The target is phosphoserine phosphatase from unclassified Theionarchaea.

Target sequence: MYVECTMKVVVFDMDGTLITESSWELLHCFFQANPEKVRKNRQQYFSKAIDYETWMENDISLWNSPALDDVRKGLSHFTLEPYADFVVDHLKTHGVIPCIVSSGIDILAGMVGGKLGIDEPFIFANKFTVVDGTLKGICRVEPYKKDAIVRQLSQQLSVPLNEFAAVGDAAPDVSLFRAVGLKLAYNPKDNLIVEAADSVLQDLRELLEFCG

Starting binder sequence: STHEMKLALKAHMEVLKKEIAEGRLSDENRKEGEEFIRLFEEEFDKWSDEEKEKFNQDFISFMGDLGLLGKVMTE

This is the structural model for those sequences.
């Protein structure tokens, strides 16, 4: 049986891959969250005392009940990685579907996707919403379970996993790599992502040698 | 879940190894760190889920006390 190696879908992590910033760090900075409490929440998650949904809730609570407009304001200053817009446009022109799968915040992912031309059905991130006047986070993407989203996409699009490529920058993205046929590390932040990758990209345009 | 814990542990072990290699820890902390690394690399896979959880709690507390927790990744 002949298997076509051409990729049909490219899944991008957002923080550190499509943009230089982190969603959560942008908001901790904007709202001046107490760094000791941020560190304590992180320790509780990694020690397994709390789950990811609780980590999100505890971090949101550090911002003193912000309005959604203030969240948008805090997320409005992001920097695209070089050539991100060019690469996404090239993928679309060649019939390849670009997607975002991020444990970051959907408001930012929506802004980034809009700027890059990534369609809303292909943007997956944690949802911020207002319930009874209070900002709430709804957990949709856990940092170490991004593979679940890719498997969902594969079913929805009827595209086999080996025709997916993933682009990420750090150890949580190994979960993304676990689900796909082509594993691309961009600007790697640790040796784990490098060891898991098929290739290391120093420039996002190098992705086009594999896709498109 | 065990896969998720092990991936996060590996990431934090890389941070710890770098700190040790660059000489940024006291002798006491370096020796304790080296023992955590040895246990993770030589023993962890042999342990029960409860033993793995206890190790994780101890290691994460150690990394937290050093201010090294989460340097590899953000939320």
């Amino acid at each position: 049986m002949y298997v076509e190696c051409t990729m049909k879908v490219v899944v991008f992590d957002m923080d550190g891959t499509l943009i230089t910033e982190s969603s959560w760090e942008l908001l901790h900075c904007f709202f001046q969250a107490n760094p000791e409490k941020v560190r304590k929440n992180r320790q509780q998650y990694f020690s397994k005392a709390i789950d990811y949904e609780t980590w999100m809730e505890n971090d949101i609570s550090l911002w003193n009940s912000p309005a959604l407009d203030d969240v948008r304001k805090g997320l409005s200053h992001f920097t695209l990685e070089p050539y991100a817009d060019f690469v996404v446009d090239h993928l679309k022109t060649h019939g390849v579907i670009p997607c975002i799968v991020s444990s970051g915040i959907d408001i930012l992912a929506g802004m980034v996707g809009g700027k890059l031309g990534i369609d809303e059905p292909f943007i997956f991130a944690n949802k911020f919403t207002v319930v009874d006047g209070t900002l709430k986070g709804i957990c949709r993407v856990e940092p170490y379970k991004k593979d679940a989203i890719v498997r969902q996409l594969s079913q929805q699009l009827s595209v086999p996993l080996n025709e997916f490529a993933a682009v990420g920058d750090a150890a949580p993205d190994v979960s993304l790599f676990r689900a796909v046929g082509l594993k691309l590390a961009y600007n790697p932040k640790d040796n784990l992502i490098v060891e898991a990758a098929d290739s290391v990209l120093q420039d996002l345009r190098e992705l086009l040698e594999f896709c498109g | 879940s065990t896969h998720e814990m092990k991936l996060a542990l590996k990431a934090h072990m890389e941070v710890l190894k770098k700190e040790i290699a660059e000489g940024r820890l006291s002798d006491e902390n370096r020796k304790e760190g080296e023992e955590f690394i040895r246990l993770f690399e030589e023993e962890f896979d042999k342990w029960s889920d409860e033993e793995k959880e206890k190790f994780n709690q101890d290691f994460i507390s150690f990394m937290g006390d050093l201010g090294l927790l989460g340097k590899v990744m953000t939320e």

All structures and binding outcomes here are computed rather than measured, with designs ranked by a model's score for the interface.

The first variant changes N to Q at position 56, in the binder's third helix, and its predicted affinity is lower. N56 hydrogen bonds to the backbone of target F46, whereas the glutamine variant cannot be placed reliably on the target. One extra methylene may carry the amide past a backbone partner that has little freedom to follow. The parent sequence keeps N56.

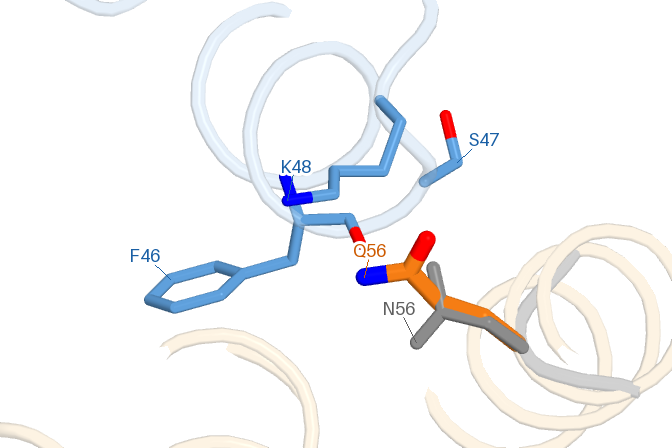
N to Q at position 56, overlaid on the parent's pose near target F46, S47 and K48, with the old side chain gray, the new one orange and target residues blue. Only one of the repeated predictions is pictured each time, with dashes for its possible hydrogen bonds; the description keeps to bonds found in a majority of the models.

Changing E to Y at position 75, the end of the binder's tail, is superior by the score. The glutamate lies against target W24, Y52 and W55 and bonds through its backbone to S103, but sits near the like charge of D59. Tyrosine instead meets target D15 and S22. The binder's V72 and M73 gain backbone hydrogen bonds to target R42 and Y144 respectively, and M73 reaches target A170, while M5 leaves target K48. Relief of repulsion and a resettled tail may both contribute. This variant becomes the parent sequence.

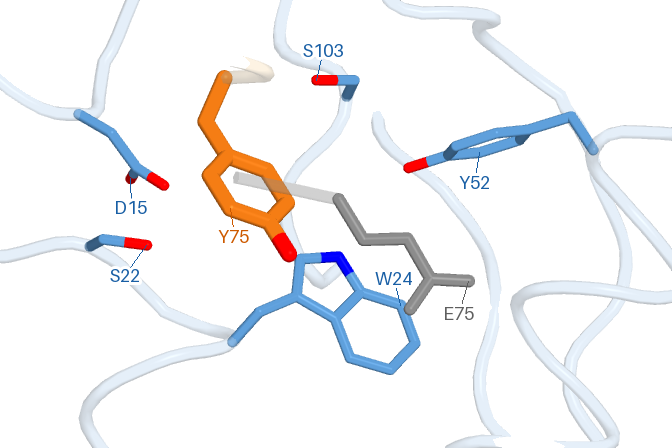
E to Y at position 75, with the old binder overlaid on the new pose, among target D15, S22, W24, Y52 and S103.

With L to F at position 69, in the same tail, predicted affinity is much lower. Leucine rests against target Q43, and the phenylalanine variant yields no dependable structure. A rigid ring may not fit where the smaller aliphatic side chain does, so L69 stays.

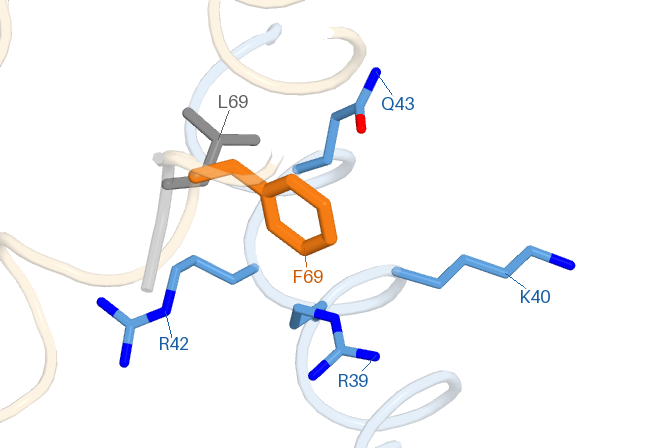
L to F at position 69, overlaid on the parent's pose beside target R39, K40, R42 and Q43.

The mutation I to W at position 60, in the third helix, is far inferior by the score. Isoleucine sits against Q43, F46 and S47 on a target helix. With tryptophan the binding arrangement is uncertain, plausibly because the indole is too large for the space between the helices. I60 is retained.

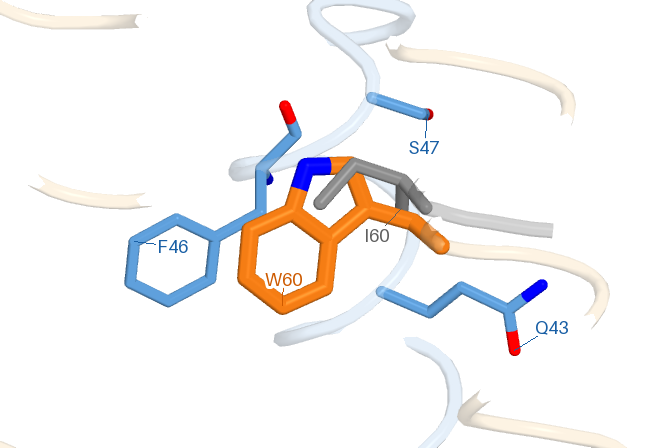
I to W at position 60, with target Q43, F46 and S47.

In the binder's first helix, L to F at position 7 lowers predicted affinity sharply. Leucine makes hydrophobic contact with target Y144 and V174, and no trustworthy complex emerges for its replacement. Since phenylalanine is also hydrophobic, size or shape is the likelier problem. The parent sequence is unchanged.

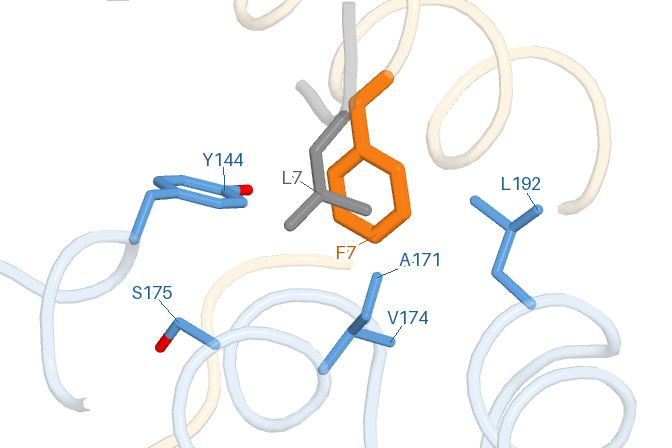
L to F at position 7, with target Y144, A171, V174, S175 and L192.

A variant with S to Q at position 61, in the third helix, has higher predicted affinity. Serine only grazes target Q43, while glutamine forms a hydrogen bond with it. The longer side chain appears to span the gap and present an amide that can either donate or accept. Q61 is carried forward.

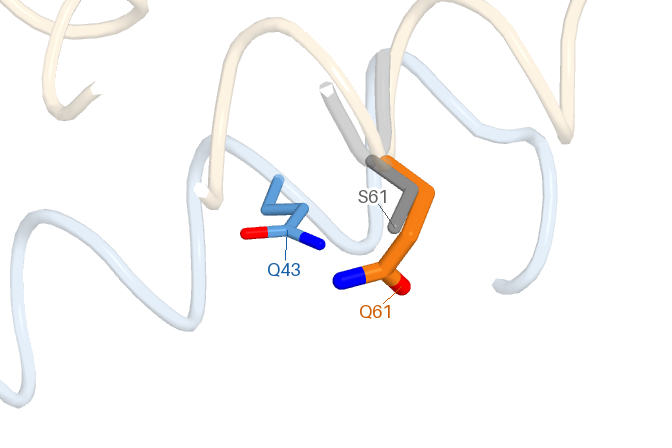
S to Q at position 61, with target Q43.

Changing L to H at position 7 gives a variant far inferior by the score. The model cannot settle on a placement, so what becomes of leucine's contacts with target Y144 and V174 is unknown. Histidine and phenylalanine differ in polarity but share a flat ring, which suggests that this site prefers an aliphatic shape. L7 remains.

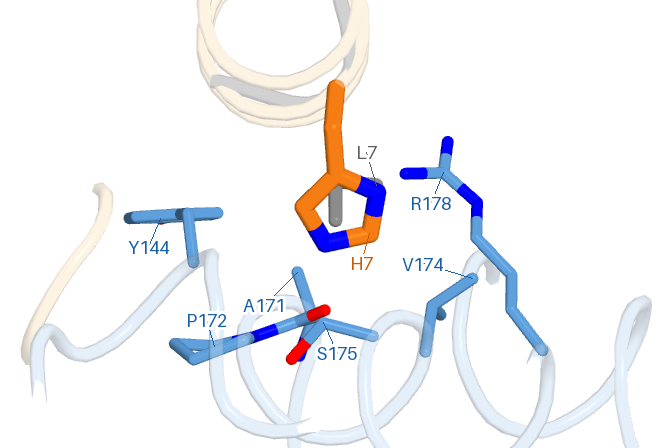
L to H at position 7, overlaid on the parent's pose near target Y144, A171, V174 and R178.

With L to V at position 7, predicted affinity is lower. Valine keeps the contact with target Y144 but touches A171 in place of V174. The penalty is smaller than for either ring, consistent with a side chain of suitable character that is too short to fill the site. The parent sequence keeps leucine.

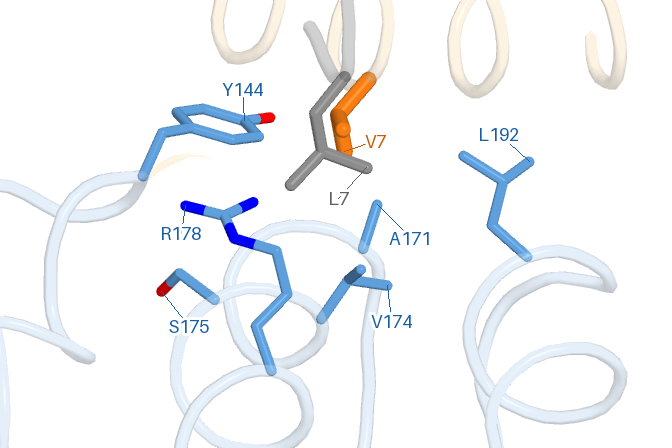
L to V at position 7, with target Y144, A171, V174 and their neighbours.

The mutation Q to H at position 61 is inferior by a wide margin in the score. Glutamine hydrogen bonds to target Q43, and the histidine variant has no reliable bound structure. Histidine can form hydrogen bonds too, but its ring may lack the reach and flexibility needed here. Q61 stays.

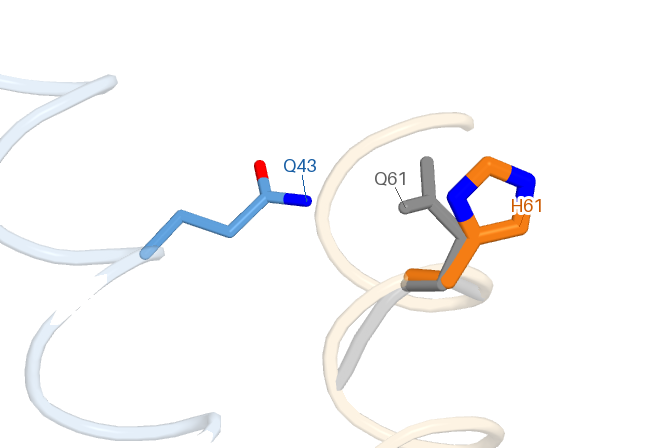
Q to H at position 61, overlaid on the parent's pose beside target Q43.

For I to H at position 60, predicted affinity is much lower. Isoleucine's fit against target Q43, F46 and S47 gives way to an uncertain placement. Together with the tryptophan result, this suggests that the surface suits a compact, branched hydrophobic group better than a ring. The mutation is dropped.

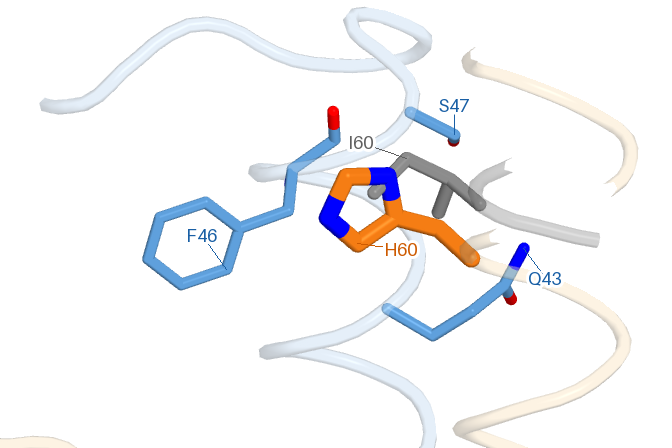
I to H at position 60, with target Q43, F46 and S47.

In the tail, G to D at position 70 is superior by the score. Glycine makes only marginal contact with target R42, and aspartate merely brushes R39 and R42, so direct contacts explain little. A negative charge near these arginines could be favorable at a distance, and replacing glycine may also restrain the loop. D70 joins the parent sequence.

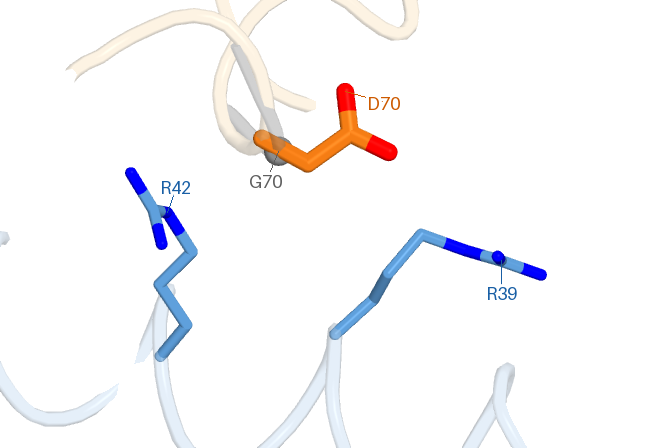
G to D at position 70, with target R39 and R42.

The next variant combines H to E at position 3 with T to V at position 74, and predicted affinity is higher. In the first helix, both histidine and glutamate sit at the fringe of target R178, though glutamate offers a complementary charge. In the tail, valine keeps threonine's contacts with target F46 and W55 but gives up the packing and hydrogen bond with R42. Binder M73 also loses its backbone bond to target Y144. A methyl in place of a hydroxyl may suit the aromatic surroundings of position 74, but neither mutation can be credited alone. Both are carried forward.

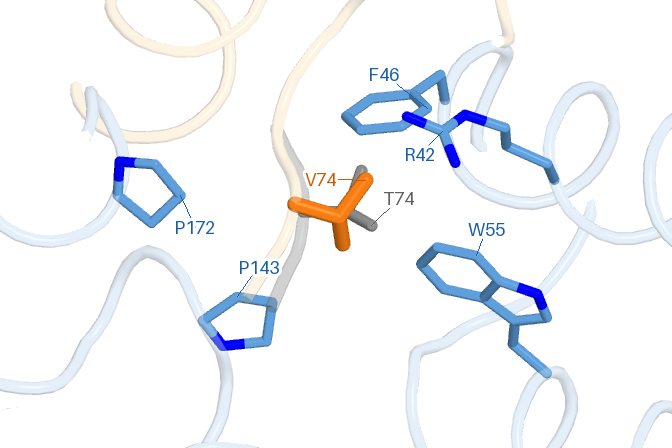
T to V at position 74, with target R42, F46, W55, P143 and P172.

Pairing G to A at position 64 with V to M at position 74 leaves the score about level. In the third helix, alanine rests on target Q43, which glycine hardly reaches. Methionine adds target R42 and P143 to valine's F46 and W55, while binder M73 loses contact with target A170. Gains and losses may cancel, and the separate effects are unknown. Neither mutation is adopted.

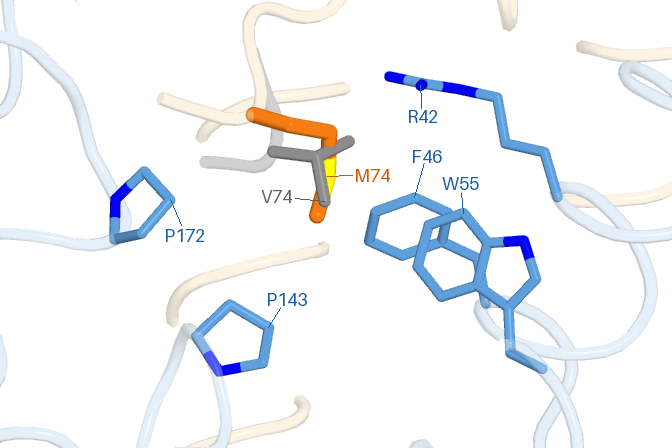
V to M at position 74, with target R42, F46, W55, P143 and P172.

With Y to R at position 75, predicted affinity is essentially unchanged. Tyrosine contacts target D15, S22 and W24, whereas arginine lies along W24, Y52 and W55 and forms a salt bridge with D59. That such different side chains fare alike suggests that avoiding glutamate's negative charge matters more than any particular contact. Y75 is kept.

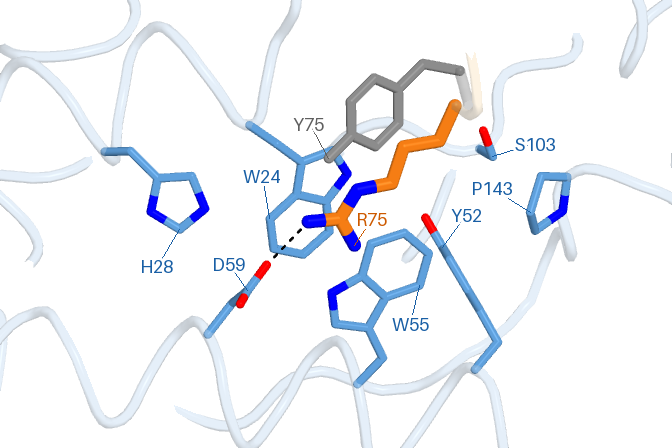
Y to R at position 75, with target W24, Y52, W55, D59 and their neighbours.

Changing A to M at position 8, in the first helix, is comparable to the parent sequence by the score. Methionine retains alanine's contacts with target F46 and Y144 and extends to Y45, and binder M73 regains its backbone bond to target Y144. There seems to be room for a longer side chain, but the contacts do not explain why it brings no benefit. A8 stays.

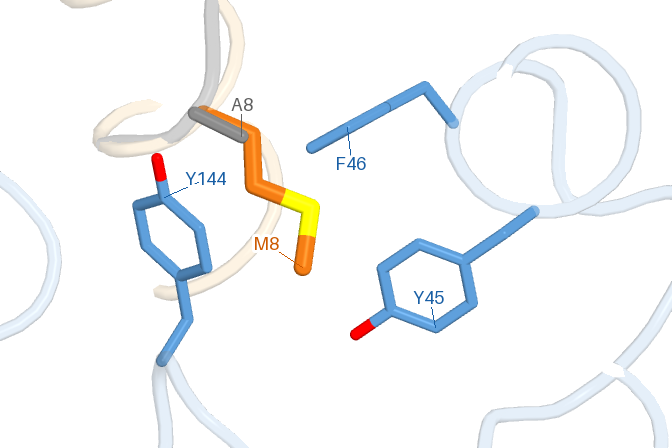
A to M at position 8, with target Y45, F46 and Y144.

The tail mutation M to H at position 73 gives higher predicted affinity. Methionine touches target A170 and K189, and histidine keeps only K189. Elsewhere, binder L7 gains contact with target A171, and binder Y75 with target Y52. The benefit may come from a small reseating of the binder, since the local contacts alone do not account for it. H73 enters the parent sequence.

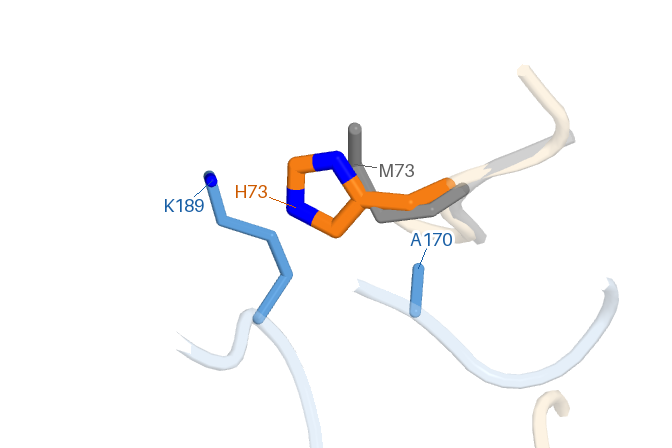
M to H at position 73, with target A170 and K189.

A variant with E to F at position 4, in the first helix, is inferior by the score. Both side chains lie against target Y144 and K145. Phenylalanine offers more hydrophobic surface but removes a negative charge beside the lysine, which probably costs more than the ring returns. E4 is retained.

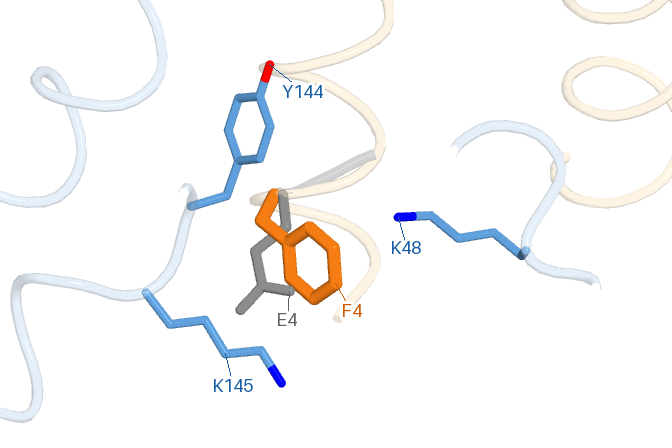
E to F at position 4, with target K48, Y144 and K145.

With E to K at position 4, predicted affinity is lower. Lysine still contacts target Y144 and K145 but puts a positive charge near that of K145, and binder L7 loses its contact with target A171. Both removing and reversing the charge carry a penalty, which points to a preference for an acidic residue. The parent sequence keeps E4.

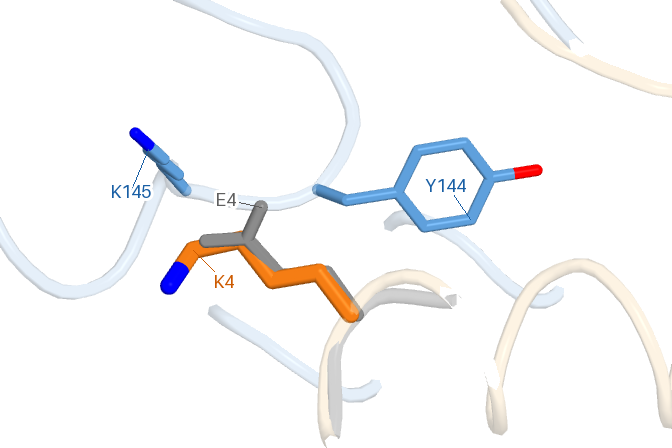
E to K at position 4, with target Y144 and K145.

The best design overall is the variant that introduces H73, and it is far superior to the start by the score. It carries H to E at position 3, S to Q at 61, G to D at 70, M to H at 73, T to V at 74 and E to Y at 75, and its interface is predicted with confidence.

Final binder sequence: STEEMKLALKAHMEVLKKEIAEGRLSDENRKEGEEFIRLFEEEFDKWSDEEKEKFNQDFIQFMGDLGLLDKVHVY

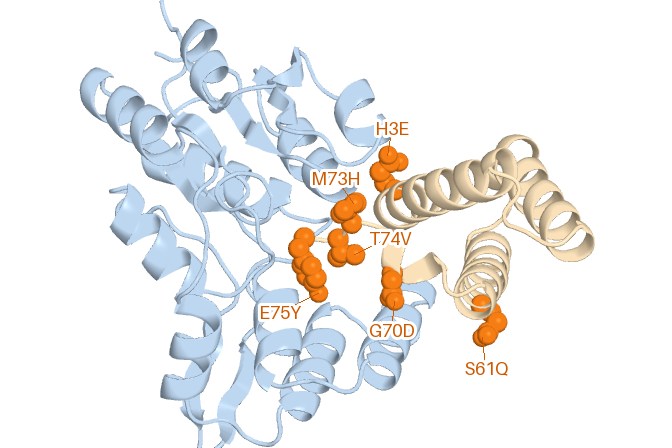
The whole final complex, with the target pale blue, the binder pale orange and the side chains that differ from the start as orange spheres.

Against this target, the predictions favor branched aliphatic side chains at the main packing sites: binder L7 against target Y144, A171 and V174, I60 against target F46 and S47, and L69 against target Q43. Every ring tried at these positions carries a large penalty, and valine appears too short at position 7. The polar contacts seem just as sensitive to length, with asparagine preferred at binder position 56 for the backbone of target F46, and glutamine at 61 for target Q43.

The predictions also favor complementary charge: glutamate at binder position 4 beside target K145, and aspartate at 70, which forms a salt bridge with target R42 in the final model. At position 75 they disfavor glutamate, which sits near target D59, while tyrosine and arginine serve about equally. Histidine is preferred to methionine at 73, and binder V74, against target F46, W55 and P143, is supported only in combination with E3. The larger side chains tried at position 8, and at 64 and 74 together, add contact without raising predicted affinity, so matching shape, reach and charge looks more useful than adding bulk.